Q: What is the target, and where does the binder sit?

A: It is a DUF6471 domain-containing protein from Herbaspirillum, possibly just one domain of it. The modelled site spans helices and adjoining loops, mixing hydrophobic and charged side chains. All the structures and binding outcomes here come from computation, and none is measured.

Q: The target sequence is: MSESHSPWIGLTARIVRVVLARQDVSYAKLVSGLAELGYVDDEKPLAARVSMGRIRLSLLLQIMKVANCPVPLLWREALSAEDVSVTEQEQWEFRASRVIAAEMSQCPLATVDEVTHKLVALGAGHTEKTLANQIHSGEMFLPVFLRFAVILRSPSLALFVDYSELLDVAAMEMRANEVDGS

The starting antibody Fv is: VH: EVQLVESGPALVKPTQTLTLTCSFSGFSLDAGFIQLSWIRQPPGKALEWLALINSPYSQDYITYSSSLKTRLTISKDTSKSQVVLTMTNMDPVDTATYYCARLEYTPGLLYDAIDLWGRGTLVTVSS VL: QPVLTQPPSASGTPGQRVTISCSGSSSNLRNYEISWYQQVPGTAPKLLIYGNSKRDSGVPDRFSGSKSATSASLAISGLQSEDEADYYCAATDFIILTGIVFGGGTKLTVL

This is the structural model for those sequences.
């Protein structure tokens, strides 16, 4: 189902705005910086993508790089990773998969099956199999990653959003599921 | 070493406000995802959850029983290692043993459970 | 929030297997985690099972838990006289945002 009415979209857009505002980065500067990292888009399409929550975790990482934004401590090793056999664009997908793996490593008793079951319960809009593939590949959209951070109780997004706001959105999703009765 | 101790009056009169204090030791509410909850049990009856306070990353998140929320207030004092429950307008039906309980989530667990219970304190509301 | 229904009593003889049910009456339990607590009369409850089926540290493996979309069960195999107690199921969402719901309790008698 579409994420278009999800409160997770609002949080996604806010995170990007916080990153850009704190580092005084315009969309014009962002577009040119992203092109240097292998991501090509124009200002209006990019701004629309952000407002609709259609950004992948890899794109958030690229935005943080362009903005010279401080990164969560847990992600630093993942973000320095390089695979010499892939394109620049593929490097950021690889780094996203390393960020997800770093987050999972903080929960060593958790299985991918438990995490994907809970992602579905929080309205991720994908099958458990698809979500498992996204965890492995790093091809996860940011609204899904926000759910992932709540499930793992990760502090990593605390620079951008209060954890209580993440909990409020998750609670809204849980209550909506109860009303649907299914 | 890790303990929860409930304290408060053993007897209250109808309409009075009950104040219960949970003193805890051997852990911190500001470290990780540790939650404290108040649960009561009328004599010979089932457990009933009242309220919890969760302070993930020092940002308080409080939840109350929907049926009792207008009568309940929960707060914490980290410097005293205490959580306080206030319940207004007490009635004889509120006679119960009141428990303080810890819900613990540690890194590596995706599930919470009450892993520690205080001994409980009996509060009798006179008729 | 779900309403959790338990039988008020259960019984067995030493060595037998007993199952205590916990039904989410008109609610499904799909998005809820079930835990089980043992309460010996005159004492505080103690955790047995969390996360639907995971045993707490020190709980014998003869205690087991399971959950379906509509109910949960605690099974006790090799029943012993010290298992005589009250047993409560509880439901939470997996991040404890909507509180805790307890079942009505089951008094287990060991004959």
């Amino acid at each position: 189902m579409s994420e278009s009415h999800s409160p997770w979209i609002g949080l996604t857009a806010r995170i990007v705005r916080v990153v850009l505002a704190r580092q005084d980065v315009s969309y014009a500067k962002l577009v040119s910086g992203l092109a240097e990292l292998g991501y090509v888009d124009d200002e209006k399409p990019l701004a629309a993508r952000v407002s609709m929550g259609r950004i992948r975790l890899s794109l958030l990482l690229q935005i943080m790089k362009v903005a010279n934004c401080p990164v969560p401590l847990l992600w630093r090793e993942a973000l320095s990773a390089e695979d010499v056999s892939v394109t620049e664009q593929e490097q950021w997908e690889f780094r996203a998969s390393r960020v997800i793996a770093a987050e999972m490593s903080q929960c060593p008793l958790a299985t991918v099956d438990e995490v994907t079951h809970k992602l579905v319960a929080l309205g991720a809009g994908h099958t458990e199999k698809t979500l498992a593939n996204q965890i492995h590949s790093g091809e996860m959209f940011l609204p899904v990653f926000l759910r992932f951070a709540v499930i793992l109780r990760s502090p990593s997004l605390a620079l951008f959003v209060d954890y209580s706001e993440l909990l409020d959105v998750a609670a809204m999703e849980m209550r909506a599921n109860e009303v649907d009765g299914s | 070493e890790v303990q929860l101790v409930e304290s408060g009056p053993a007897l209250v009169k109808p309409t009075q406000t009950l104040t219960l204090t949970c003193s805890f030791s051997g852990f911190s509410l500001d470290a990780g995802f540790i939650q404290l909850s108040w649960i009561r049990q009328p004599p010979g009856k089932a457990l009933e959850w009242l309220a919890l306070i969760n302070s993930p990353y020092s940002q308080d998140y409080i939840t109350y029983s929907s049926s009792l929320k207008t009568r309940l207030t929960i707060s914490k004092d980290t410097s005293k290692s205490q959580v306080v429950l206030t319940m207004t307008n007490m009635d004889p039906v509120d006679t119960a043993t009141y428990y303080c309980a810890r819900l613990e989530y540690t890194p590596g667990l995706l599930y919470d459970a009450i892993d520690l219970w205080g001994r409980g304190t009996l509060v009798t509301v006179s008729s | 929030q779900p309403v959790l229904t338990q039988p008020p009593s259960a019984s067995g003889t030493p060595g037998q297997r007993v199952t205590i049910s916990c039904s989410g009456s008109s609610s499904n339990l799909r998005n809820y985690e079930i835990s089980w607590y043992q309460q010996v009369p005159g004492t505080a409850p103690k955790l047995l099972i969390y996360g639907n089926s995971k045993r707490d540290s020190g709980v014998p493996d003869r205690f087991s838990g399971s959950k379906s979309a509509t109910s949960a069960s605690l099974a006790i195999s090799g029943l012993q006289s010290e298992d005589e107690a009250d047993y409560y199921c509880a439901a939470t969402d997996f991040i404890i945002l909507t509180g805790i719901v307890f079942g009505g309790g089951t008094k287990l008698t060991v004959l």

How are residues named?

A: H: and L: mark the antibody's heavy and light chains, and target residues have no prefix. Numbering is sequential along each chain. Each mutant is compared with the current lead, initially the starting Fv.

Q: What happens with H:Y57S and H:D112E together?

A: The mutant ranks far lower. In CDR-H2, H:Y57 hydrogen-bonds to the R153 backbone and rests against P155 and Y163, while H:D112 in CDR-H3 forms a salt bridge with R153. Serine removes the ring and glutamate lengthens the acid, so either could disturb this patch. The mutant has no reliable modelled pose to show which.

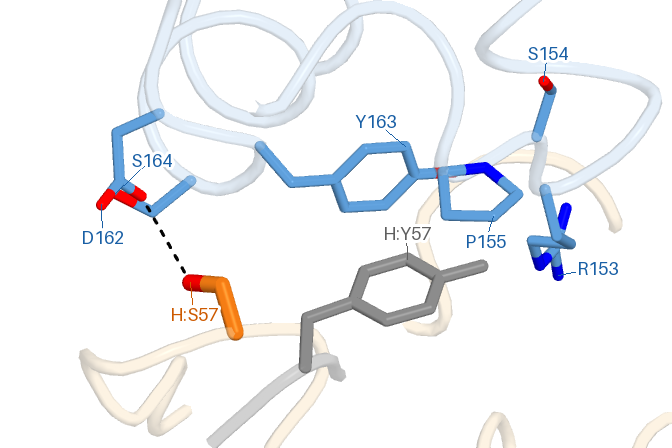
H:Y57S near R153, P155 and Y163, with old side chains gray, new ones orange and target residues blue. These views use one predicted model apiece and draw its polar contacts as dashes; the description keeps to bonds found in a majority of the models.

Q: What about H:F33L?

A: It is a large predicted loss. H:F33 in CDR-H1 lies against R153 and Y163, and with leucine the complex cannot be placed with confidence. A flat aromatic ring probably suits these arginine and tyrosine neighbours better than a branched chain does.

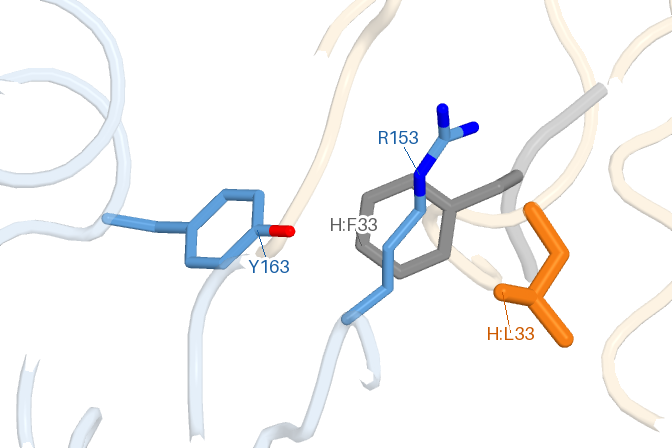
H:F33L beside target R153 and Y163.

Q: How do L:N31Y and L:F94Q fare?

A: They rank about level with the current lead, which stays. In CDR-L1, L:Y31 keeps the contact with A121 and adds N177. In CDR-L3, L:Q94 gives up phenylalanine's contacts with L122, M174 and the R153 backbone, but hydrogen-bonds to K118. L:E33 also gains a salt bridge with K118, so new polar contacts may offset lost hydrophobic ones.

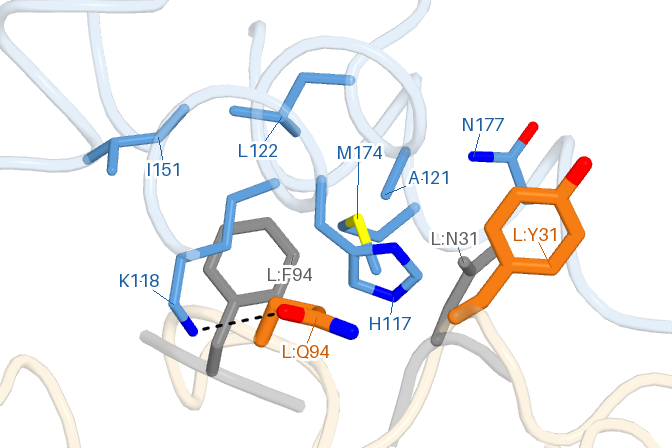
L:F94Q and L:N31Y among K118, A121, M174 and N177.

Q: And H:P56L with H:G108N?

A: The pair is predicted to be harmful. H:L56 in CDR-H2 reaches L167 as well as proline's partner, Y163. In CDR-H3, H:G108 makes a backbone-to-backbone hydrogen bond with target L109; asparagine bonds to A110 instead and touches P108 and L109. Both changes alter backbone flexibility, which may outweigh the added contacts, but their effects cannot be separated.

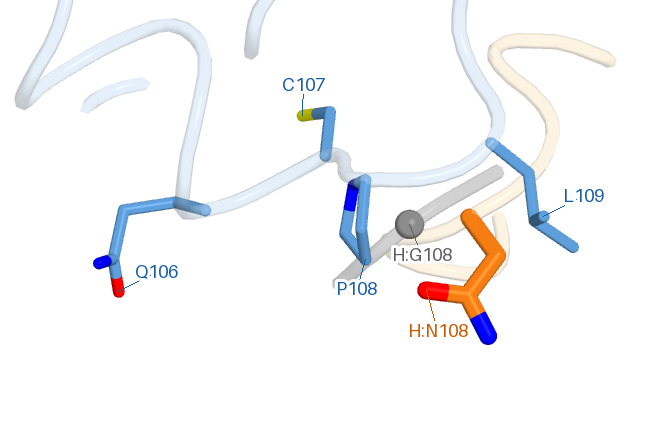
H:G108N beside target P108 and L109.

Q: What do H:Q35Y and H:Y111H do?

A: They probably rank lower, though this is uncertain. H:35 in CDR-H1 only grazes R153 as either residue. H:Y111 in CDR-H3 hydrogen-bonds to E114, which the shorter histidine hardly reaches. That lost bond could matter, but so could the added bulk at H:35.

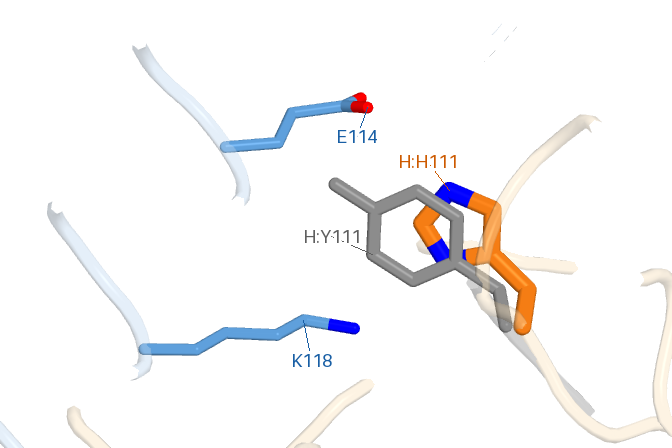
H:Y111H near target E114 and K118.

Q: How does H:F33Q with H:Q59Y compare?

A: It is a predicted loss. H:Q33 no longer holds against R153 and Y163, again suggesting a need for the ring. In CDR-H2, H:Y59 hydrogen-bonds to D162 but loses glutamine's bonds to the Y163 and S164 backbone. Either change could be responsible.

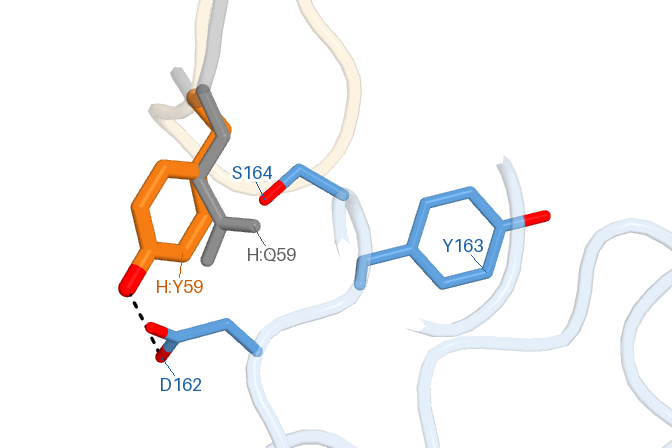
H:Q59Y beside D162, Y163 and S164.

Q: What about H:P56V alone?

A: This mutant ranks lower. Valine touches Y163 just as proline does, and the only contact lost is a distant one, between L:N31 and A121. The contacts do not clearly explain the result, although proline may help shape the loop.

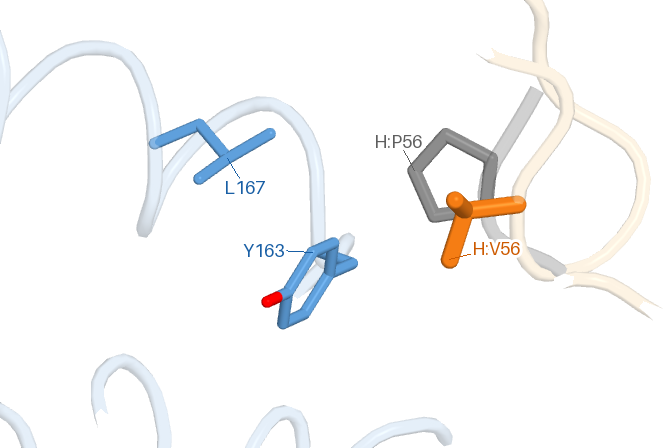
H:P56V near Y163 and L167.

Q: What comes of H:Y111S and L:N28L?

A: The pair is predicted to be harmless, with no gain to carry forward. Serine loses the hydrogen bond to E114, and L:28 in CDR-L1 stays clear of the target either way. Meanwhile L:Y32 settles against M174 and E178, and L:E33 pairs with K118. The E114 bond therefore looks dispensable, at least alongside these other contacts.

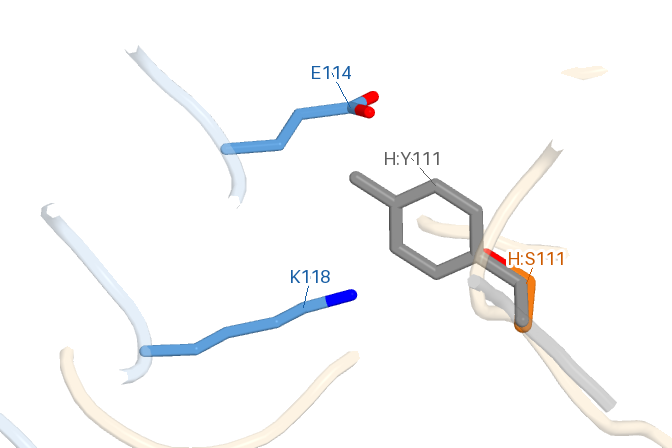
H:Y111S near E114 and K118.

Q: And H:G108N combined with H:Y111S?

A: The predicted loss is large. The changes affect the backbone bond to target L109 and the hydrogen bond to E114, and no dependable pose emerges. Both mutants carrying H:G108N fall while H:Y111S is tolerated elsewhere, which suggests that the loop needs glycine's flexibility, though neither isolates it.

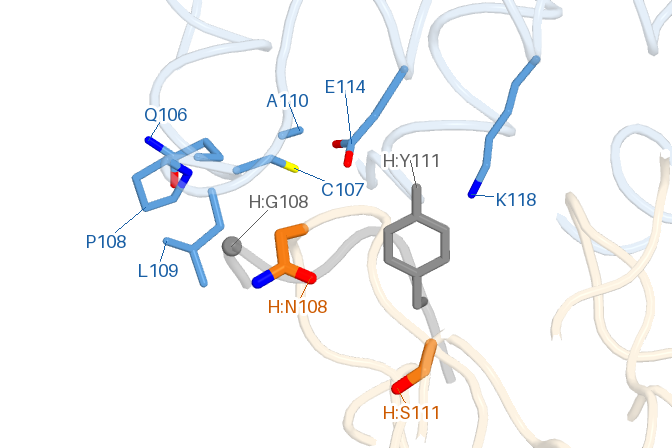
H:G108N and H:Y111S near target P108, L109, E114 and K118.

Q: What does H:Y57P do?

A: It ranks far lower. Proline lacks the hydroxyl and aromatic ring with which tyrosine meets the R153 backbone, P155 and Y163, and it constrains the loop. The mutant's placement is unresolved, but the current lead appears to depend on this tyrosine.

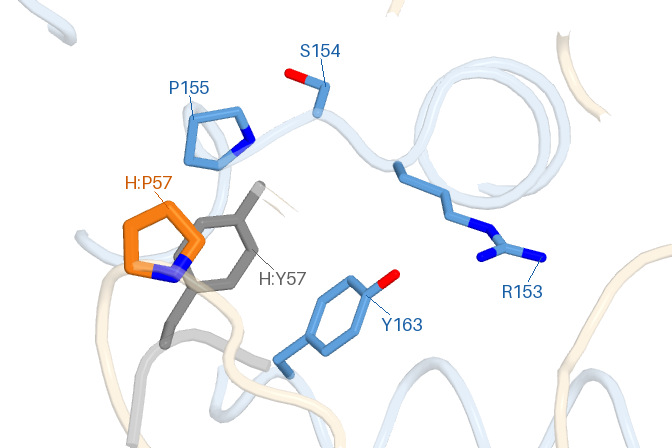
H:Y57P beside R153, P155 and Y163.

Q: How about L:F94I with L:I95V?

A: The mutant ranks higher and becomes the current lead. L:I94 sits against H117, K118 and A121, and its backbone hydrogen bond moves from R153 to K118. L:V95 leaves V150 for K118, L122 and M174, all formerly touched by the phenylalanine, and L:D93 gains contact with M174. The smaller branched side chains may let CDR-L3 fit these helices better, but the credit belongs to the pair.

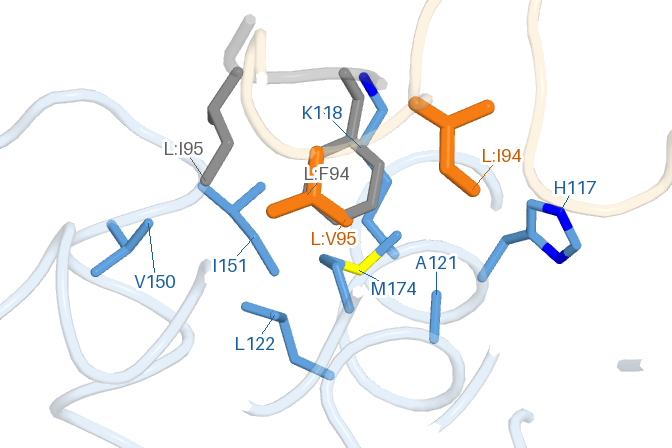
L:F94I and L:I95V among H117, K118, A121, L122 and M174.

Q: What is the effect of H:Y105R?

A: It is a predicted gain, and joins the light-chain pair in the current lead. Tyrosine at this CDR-H3 position simply leans on R153. Arginine keeps that contact and hydrogen-bonds to the I151 backbone, while H:L110 gains packing with K118. The long hydrogen-bond donor seems to be worth the cost of placing a positive charge near R153, perhaps eased by the acidic H:D112.

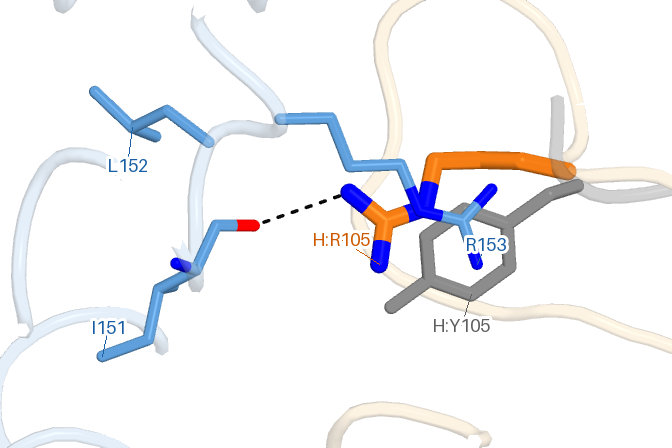
H:Y105R beside I151, L152 and R153.

Q: What happens with L:I94L and L:L97G?

A: Together they are predicted to be harmful. L:L94 still touches K118, but loses isoleucine's backbone bond to it and the contacts with A121 and M174. Glycine at L:97, also in CDR-L3, gives up the contact with L167. Less hydrophobic coverage is a plausible cause, with neither change singled out.

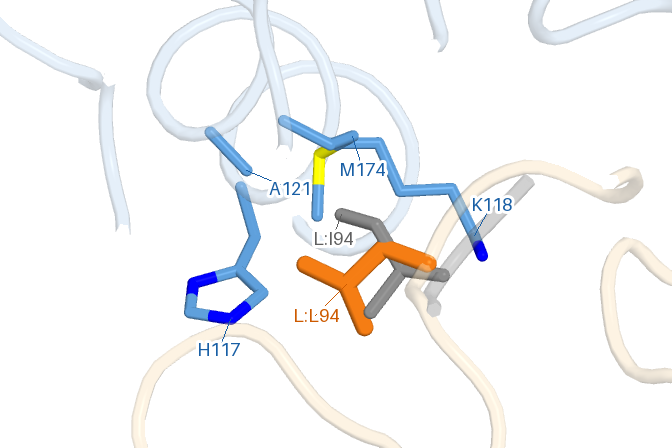
L:I94L near K118, A121 and M174.

Q: What does H:P56V do on the current lead?

A: Here it ranks about the same and is not kept. Valine again preserves the Y163 contact, and L:V95 picks up V150. Its earlier cost thus seems to depend on the rest of the antibody, with no strict need for proline.

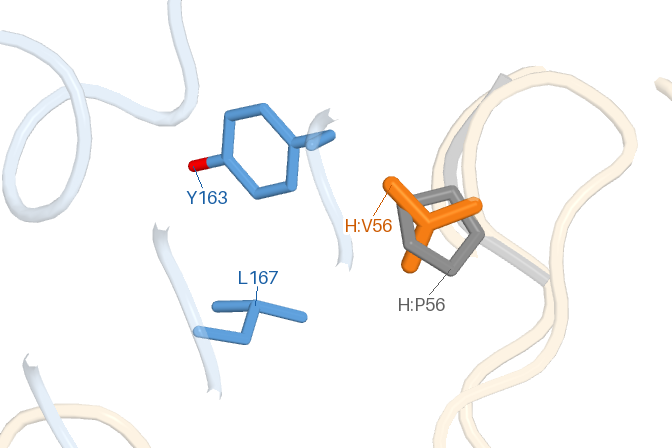
H:P56V beside Y163 and L167.

Q: And H:L110W?

A: It ranks lower. H:L110 in CDR-H3 nestles against C107, A110 and K118, with a backbone bond to K118. Tryptophan reaches further, to V115, I151 and L152, and hydrogen-bonds to E114. However, the K118 bond disappears, as do the backbone bonds from H:G108 to target L109 and A110 and the contact between H:L109 and target L109. The bulky ring probably pushes the loop out of position.

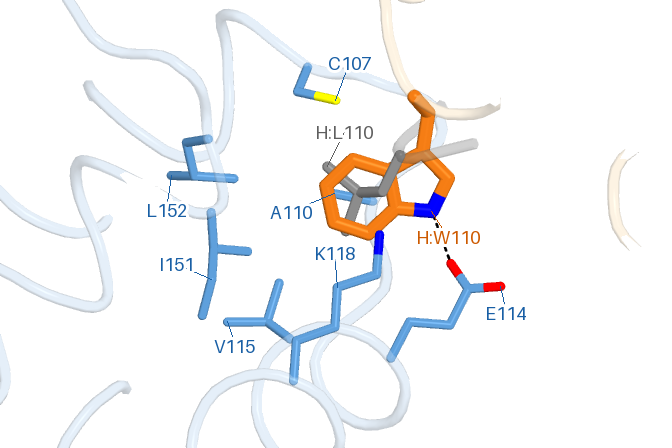
H:L110W among C107, E114, K118, I151 and L152.

Q: How do H:Q35G and H:Y57P fare together?

A: They are predicted to be neutral, so the current lead stays. Glycine drops a marginal contact with R153. H:P57 keeps Y163 but loses P155 and the R153 backbone bond, while H:P56 gains L167 and H:Q59 shifts from D162 toward S164. Given the large predicted loss from H:Y57P earlier, either the changes already kept or H:Q35G may be compensating.

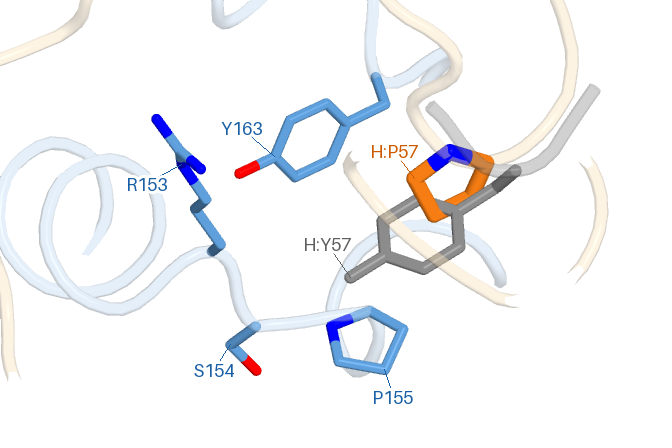
H:Y57P near R153, P155 and Y163.

Q: Which design comes out best overall?

A: The one carrying L:F94I, L:I95V and H:Y105R ranks far higher than the start, with moderate confidence in its predicted interface. Its sequence is: VH: EVQLVESGPALVKPTQTLTLTCSFSGFSLDAGFIQLSWIRQPPGKALEWLALINSPYSQDYITYSSSLKTRLTISKDTSKSQVVLTMTNMDPVDTATYYCARLERTPGLLYDAIDLWGRGTLVTVSS VL: QPVLTQPPSASGTPGQRVTISCSGSSSNLRNYEISWYQQVPGTAPKLLIYGNSKRDSGVPDRFSGSKSATSASLAISGLQSEDEADYYCAATDIVILTGIVFGGGTKLTVL

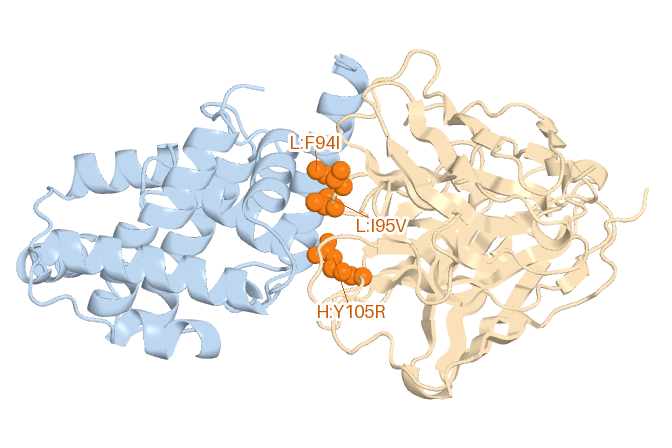
The whole final complex, with the target pale blue, the binder pale orange and side chains that differ from the start as orange spheres.

Q: What does this target want from a binder?

A: Around R153 and Y163, the predictions favor an aromatic ring at H:33 and an arginine at H:105 that reaches the I151 backbone. Tyrosine is the safer choice at H:57, although its importance depends on context. H:Q59 and H:D112 supply hydrogen bonds and a salt bridge here, but neither is changed alone.

Along the target loop from C107 to A110, they favor backbone pairing, with glycine at H:108 and a leucine-sized side chain at H:110. On the helices bearing K118, A121, L167 and M174, they favor compact branched residues at L:94 and L:95, apparently with leucine at L:97. H:56 and H:111 can tolerate change in some settings.

The predictions argue against removing the H:33 ring, crowding H:110, or giving up the CDR-H3 backbone bonds in exchange for more side-chain contact.